Q: What is the target, and how does the starting nanobody sit on it? Here are the sequences.

Target: MDHKDLIVWQKAILLTQVIYSLTKQFPRDEVFGLTNQIRRAVISVPSNIAEGFNRGSDKEFIYFLKVAKGSAAEVETQLIISKKLNYINDDDVKPALDLYNEIVRMLGTLIIKIEKKLERKADL

Starting nanobody: QVQLQESGGGSVQAGGSLRLSCVASGSFLSILLTDWYRQAPGKQRELVAGIFSNGVTSYGDFVKGRFTISRDNAKNTVYLQMDSLKPEDTAVYYCAAIIRLPSGLIKKYWGHGTQVTVSS

Predicted structure:
């Protein structure tokens, strides 16, 4: 019963590794710009999943899962920007975008599952 | 340079079993995640199962305990054991892997696919 048992957390850690690998090819001018921003955003994804899980309340878990989903959308946006600036190509970005899509789907499914759990408790 | 090759597909009667293999070729690869996907005609590709480098596994909801993913690191091979097969399992099955190359770059690779056909 550990947040590391969550598949969505495992995929978020993998996305973090992919983003750090990918951003090594960004121009040095971006070290304090886009590189820093996307790395902070991607770290927040697994961090918020873990924090929500360990708070022990279903309502708090939902809150932090939604924050993680927002951070994931920030990463996607910054990947799109990076492509349009020609810092990365389609083949290099695809593993990150695939993981992003899977993570968002899993977060959405998990949020709905917990909301239904809360509804059943309220009915008892 | 990195190639994934599926094998083990074929035709089987409903209730039967097949074992798919995905072999990764290439020197000094670090495989972070291997997934099996399937795509039936007219349908979107869907995740069947996955195995992370640390051994954590995941399965699509439709699997319902019928399939088992496993890995043999010595052979760079990932297996999908498919039991209790149903006609709706008929599809092309693809392996995909997220791999860290010796350069440090992380890339995703796809196999060519193997046909699985389940007759009623």
């Amino acid at each position: 019963m550990d947040h590391k048992d969550l598949i969505v957390w495992q995929k978020a850690i993998l996305l973090t590794q992919v983003i750090y690998s990918l951003t090594k090819q960004f121009p040095r001018d971006e070290v304090f710009g886009l590189t820093n921003q996307i790395r902070r955003a991607v770290i927040s994804v697994p961090s918020n999943i873990a924090e929500g899980f360990n708070r022990g309340s279903d309502k708090e878990f939902i809150y932090f899962l939604k924050v993680a989903k927002g951070s994931a959308a920030e990463v996607e946006t910054q990947l799109i920007i990076s492509k349009k600036l020609n810092y990365i190509n389609d083949d290099d970005v695809k593993p990150a975008l695939d993981l992003y899509n899977e993570i968002v789907r899993m977060l959405g499914t998990l949020i709905i599952k917990i909301e239904k759990k809360l509804e059943r408790k309220a009915d008892l | 340079q990195v190639q994934l090759q599926e094998s083990g597909g074929g035709s089987v009667q409903a209730g039967g079993s097949l074992r798919l293999s995905c072999v990764a070729s290439g020197s000094f690869l670090s495989i972070l995640l291997t997934d099996w996907y399937r795509q039936a005609p007219g349908k979107q590709r869907e995740l069947v199962a996955g195995i992370f480098s640390n051994g954590v596994t995941s399965y699509g909801d439709f699997v319902k305990g019928r399939f088992t993913i496993s890995r043999d690191n010595a052979k760079n091979t990932v297996y999908l054991q498919m039991d209790s097969l149903k006609p709706e399992d008929t599809a092309v099955y693809y392996c995909a892997a997220i791999i860290r190359l010796p350069s440090g770059l992380i890339k995703k690779y796809w196999g060519h696919g193997t046909q699985v056909t389940v007759s009623s």

A: The target is a four-helix bundle protein from Veillonellaceae. All structures and binding effects here are predicted by computer, not measured. Residues are numbered sequentially along each chain, with no antibody scheme.

The binder lies against the target's helices. In CDR1, L32 and L33 rest on target L14. In CDR2, F52 covers target I7, Q10 and K11. CDR3 sets I98 against target L14 and L99, and I106 against target Q17, V18 and S21, while its K107 and K108 form salt bridges with target D92 and D98. Binder Y37 hydrogen-bonds to target E102, which also lies near the like charge of binder D35.

Q: With that design as the template, what does I98→L do in the binder's CDR3?

A: The change is computed to be favorable. Isoleucine packs against target L14 and L99, whereas leucine only grazes those two, V18 and P95. Binder F52 gains contact with target L14, and target E102 loses both its repulsive neighbor, binder D35, and its hydrogen bond to binder Y37. The benefit may come from this wider adjustment. L98 enters the template.

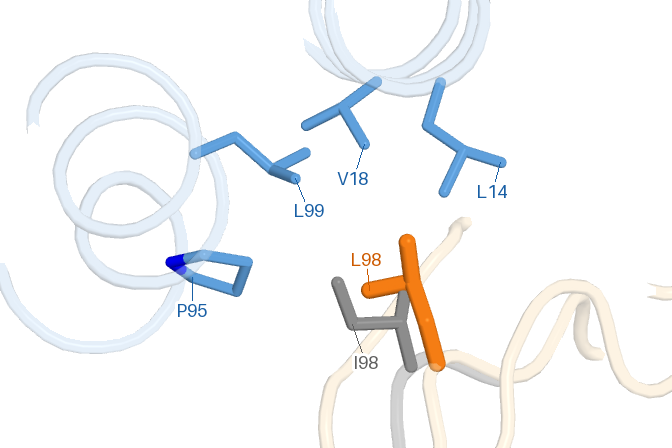
Binder I98→L is shown with the old side chain gray, the new one orange, and target L14, V18, P95 and L99 blue. Here and below, any dashes link polar atoms that lie close in one sampled model; the discussion ignores those that don't recur across predictions.

Q: How about F52→M/N54→Q/R100→N, across CDR2 and CDR3?

A: Together they are computed to be unfavorable, so the template stands. Methionine keeps target Q10 and K11 but loses the ring's contacts with I7 and L14. Binder Q54 preserves a hydrogen bond to target Q10, while the shorter N100 drops arginine's bond to target Q17. Either loss could matter.

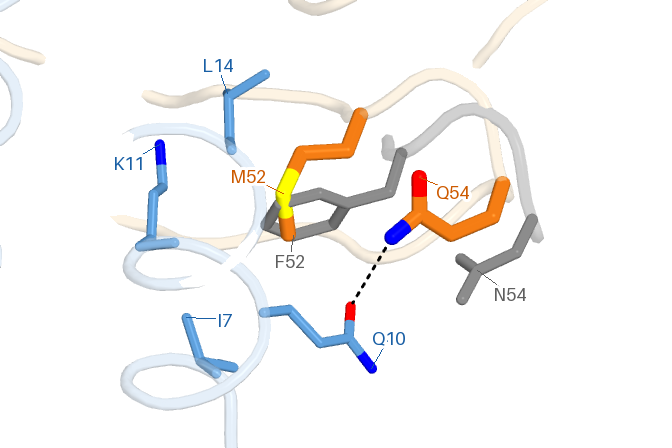
Binder F52→M/N54→Q appears beside target I7, Q10, K11 and L14.

Q: What happens with L98→V?

A: This is computed to be strongly unfavorable. Of leucine's light contacts, the smaller valine retains only target L14. Binder F52 loses target L14, and binder D35 is again near target E102, although Y37 regains its hydrogen bond there. Valine is probably too short for this hydrophobic patch, and leucine stays.

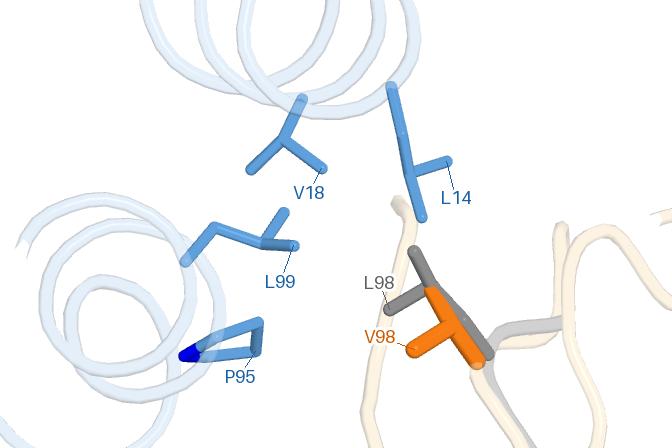
Binder L98→V is drawn with target L14, V18, P95 and L99.

Q: And F52→W in CDR2?

A: Tryptophan is computed to be highly unfavorable and is not kept. Phenylalanine fits against target I7, Q10, K11 and L14, but the variant cannot be placed reliably on the target. The larger ring may not fit the space, though there are no dependable contacts to confirm that.

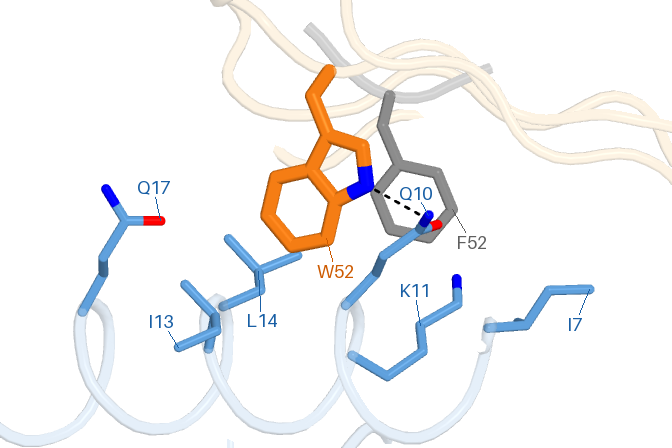
Binder F52→W is shown among target residues including I7, Q10, K11 and L14.

Q: What comes of G104→N/L105→V/I106→Y in CDR3?

A: The round is computed to be very unfavorable, leaving the template unchanged. There, binder G104 and I106 make backbone hydrogen bonds with target S21, L105 skims target S21 and Q25, and I106 nestles against target Q17, V18 and S21. The variant has no trustworthy binding position. Bulky tyrosine might crowd the helix, but its effect is not isolated.

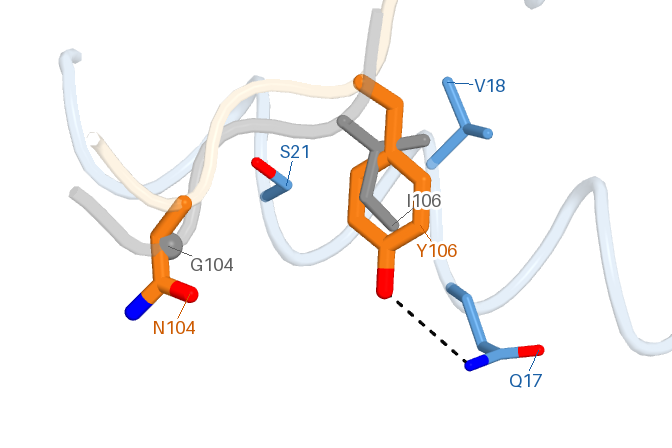
Binder G104→N/I106→Y appears with target Q17, V18 and S21.

Q: How does F52→L/R100→Q/K108→H fare?

A: It is computed to be unfavorable by a wide margin and is dropped. It replaces the ring over target I7, Q10, K11 and L14, the arginine bonded to target Q17, and the lysine paired with target D98. Weakening several anchors at once could explain why its placement is uncertain.

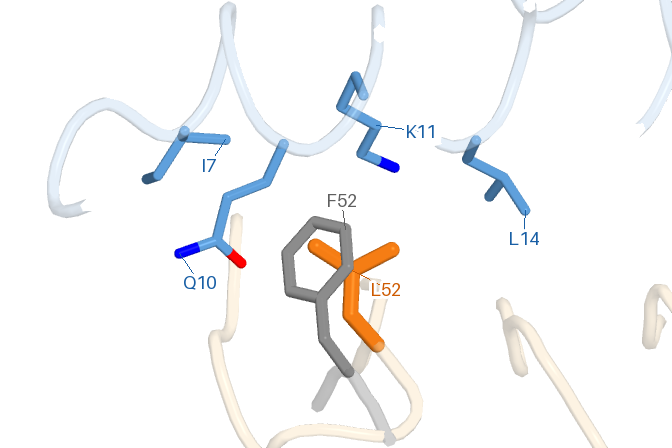
Binder F52→L is drawn beside target I7, Q10, K11 and L14.

Q: What about T57→V in CDR2?

A: The computed effect is about neutral, and T57 remains. Both side chains only brush target I7, which suggests that exchanging a hydroxyl for a methyl group matters little here.

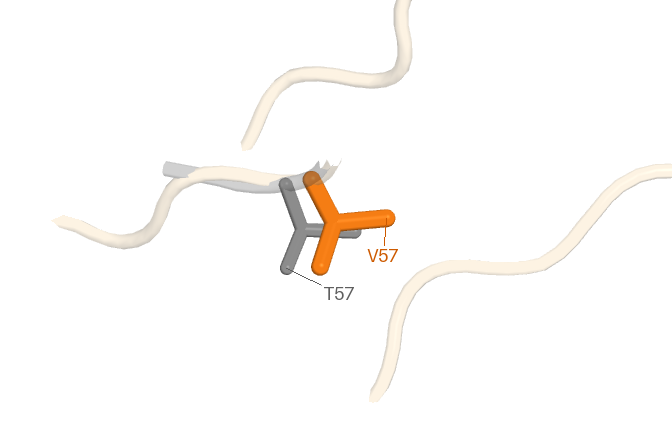
Binder T57→V is shown with no target residue near enough to draw.

Q: And L33→G/T34→N/R100→L, in CDR1 and CDR3?

A: That combination is computed to be strongly unfavorable, so the template holds. Glycine removes the side chain resting on target L14, and leucine cannot reproduce arginine's hydrogen bond to target Q17. Binder T34 has no stable target contact to lose. Lost packing or a looser loop may contribute, but the predicted complex is too uncertain to say.

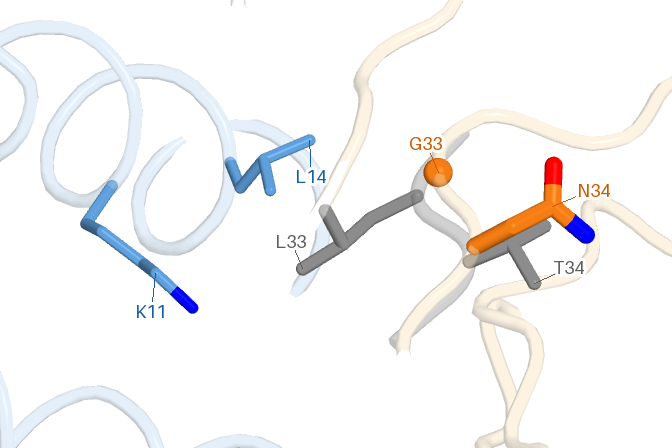
Binder L33→G/T34→N is overlaid on the template's pose, near target K11 and L14.

Q: What does K108→Y do in CDR3?

A: This single change is computed to be highly unfavorable. Lysine lies along target P95 and forms a salt bridge with target D98; with tyrosine, no reliable arrangement emerges. The positive charge on a flexible chain probably matters, and K108 is retained.

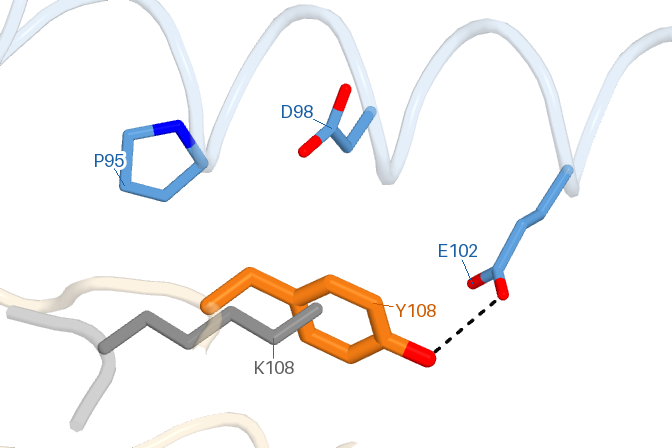
Binder K108→Y appears with target P95, D98 and E102.

Q: How does the round with S58→L/L98→P/I106→V turn out?

A: It is computed to be very unfavorable, and nothing carries forward. In the template, binder S58 meets target I7, L98 lightly touches the patch around target L14, and I106 covers target Q17, V18 and S21. The variant's position is unresolved. Proline could distort CDR3 and valine offers less surface, but no one change can be blamed.

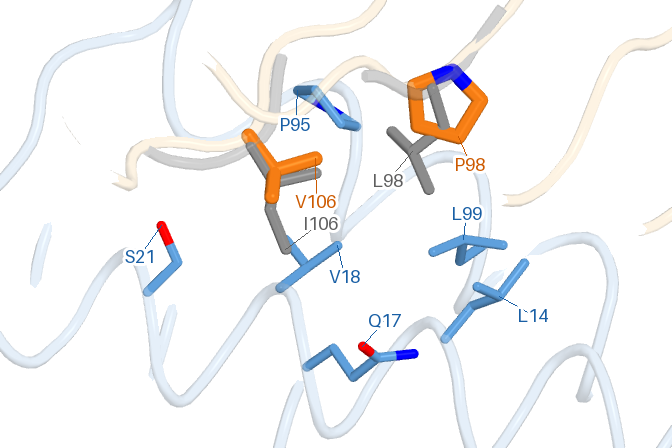
Binder L98→P/I106→V is superimposed on the template's pose, with target L14, Q17, V18, S21, P95 and L99.

Q: What about S58→D in CDR2?

A: Aspartate is computed to be unfavorable, so serine stays. Both pack against target I7, and the contacts do not explain the difference. One possibility is the cost of holding a charge beside a hydrophobic side chain.

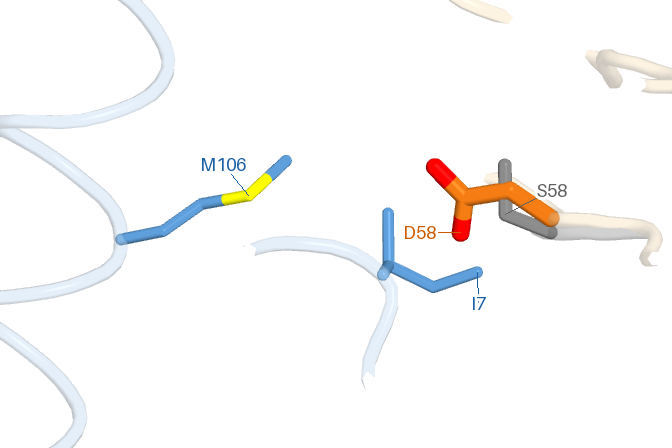
Binder S58→D is shown near target I7 and M106.

Q: And F52→L by itself?

A: Alone, it is computed to be unfavorable. Leucine holds target Q10 but gives up I7, K11 and L14, apparently lacking the ring's breadth. A salt bridge gained between binder K107 and target D92 does not make up the difference, and F52 remains.

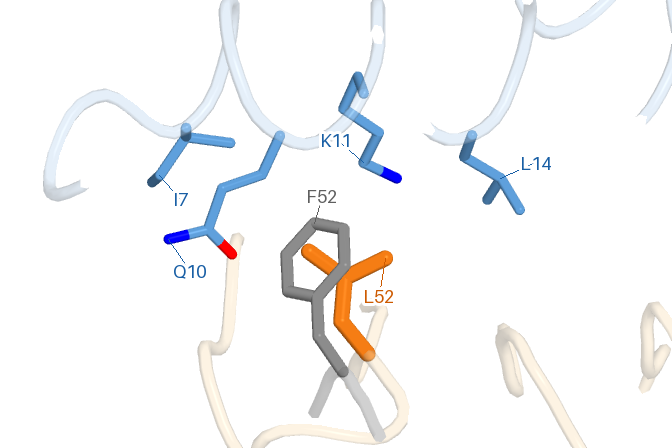
Binder F52→L appears against target I7, Q10, K11 and L14.

Q: What is the effect of L105→N in CDR3?

A: It is computed to make little difference, and the template keeps leucine. That side chain just reaches target S21 and Q25, while asparagine grazes only S21, so there seems to be little packing at stake.

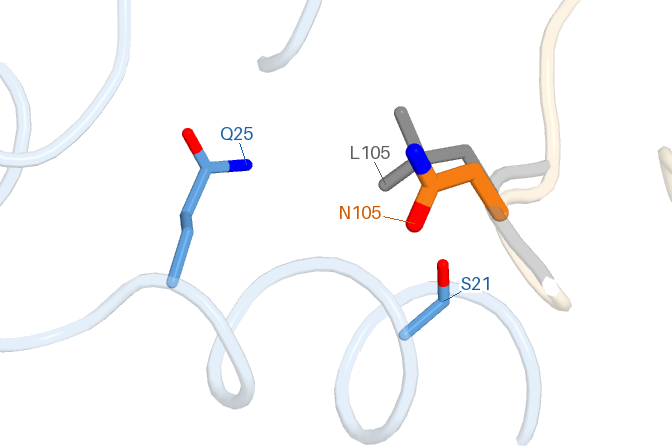
Binder L105→N is drawn with target S21 and Q25.

Q: How about F28→I/V56→I/S58→N, in CDR1 and CDR2?

A: The set is computed to be favorable and becomes the template. Binder position 28 makes no lasting target contact either way, 56 still rests on target Q10, and 58 still meets target I7. Slightly larger side chains at 56 and 58 might fill the interface better, but the unchanged partners do not reveal which change helps.

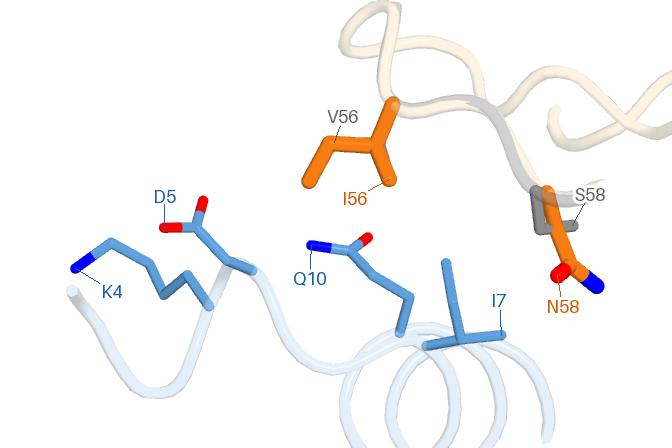
Binder V56→I/S58→N is shown with target K4, D5, I7 and Q10.

Q: What happens with L98→Y?

A: Tyrosine is computed to be favorable and joins the template. Going into this round, leucine packs against target L14 and V18. Tyrosine spans target L14, P95 and L99 and hydrogen-bonds to the P95 backbone. Binder D35 gains a salt bridge with target K11, while F52 loses target L14 and R100 loses its bond to target Q17. A long hydrophobic ring with a polar tip plausibly suits this patch better than the compact aliphatic side chains do.

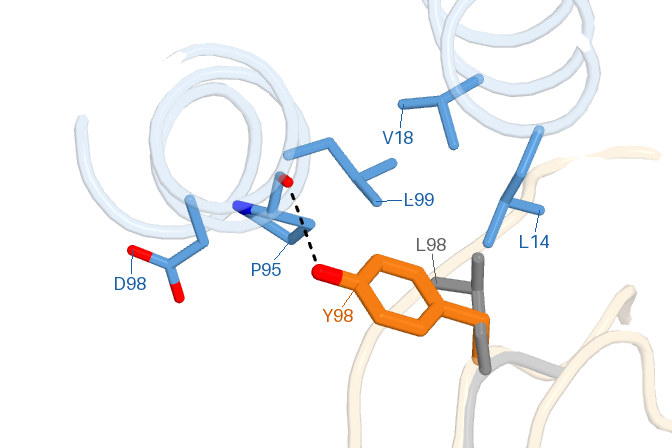
Binder L98→Y appears among target L14, V18, P95, D98 and L99.

Q: And G104→N on its own?

A: The result is computed to be roughly neutral, so glycine stays. In this template it only skims target S21; asparagine skims target S21 and K24, and binder R100 recovers its hydrogen bond to target Q17. This tolerance hints that the other changes drove the G104→N/L105→V/I106→Y result, although that template was different.

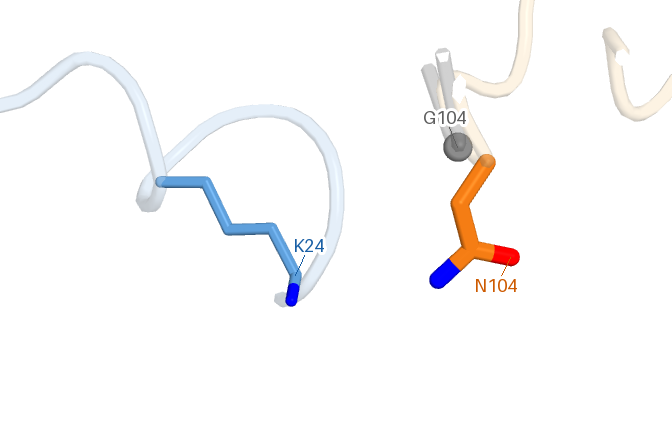
Binder G104→N is drawn beside target K24.

Q: What does F52→E do?

A: Glutamate is computed to be strongly unfavorable and is not adopted. Where the ring covers target I7, Q10 and K11, it scarcely reaches Q10. Binder N54 and I56 lose their hold on target Q10, and Y98 loses its bond to the target P95 backbone. New contacts from binder Y37 to target K11 and E102, and from binder L47 to target I7, do not compensate. Replacing the ring with a charge seems to shift the whole interface.

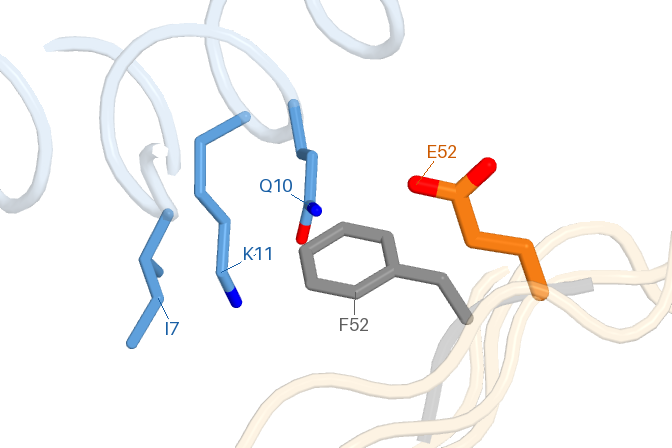
Binder F52→E is shown with target I7, Q10 and K11.

Q: Which design comes out best overall?

A: The one carrying F28→I/V56→I/S58→N/I98→Y is computed to be far more favorable than the start, and its interface is predicted with confidence.

Its sequence is: QVQLQESGGGSVQAGGSLRLSCVASGSILSILLTDWYRQAPGKQRELVAGIFSNGITNYGDFVKGRFTISRDNAKNTVYLQMDSLKPEDTAVYYCAAYIRLPSGLIKKYWGHGTQVTVSS

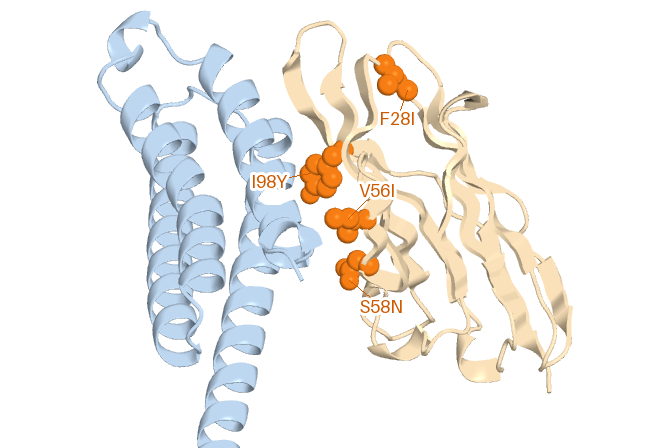
The whole final complex has the target pale blue, the binder pale orange, and side chains that differ from the start as orange spheres.

Q: So what does this target want from a binder?

A: The predictions favor hydrophobic cover around target I7, L14 and L99, edged with polar contacts. At binder position 52 they prefer phenylalanine to leucine, tryptophan or glutamate. At 98 they prefer tyrosine, which both packs and bonds to the target backbone, and at 108 a lysine facing target D98.

The best design also keeps binder L32 and L33 on target L14, I106 on target Q17, V18 and S21, N54 and I56 on target Q10, and an uncharged N58 on target I7, though their separate contributions are not established. Binder positions 57, 104 and 105 tolerate the single changes tried. The predictions argue against resizing the ring at 52, shortening 98 to valine, putting an acid at 52 or 58, or giving up the lysine at 108.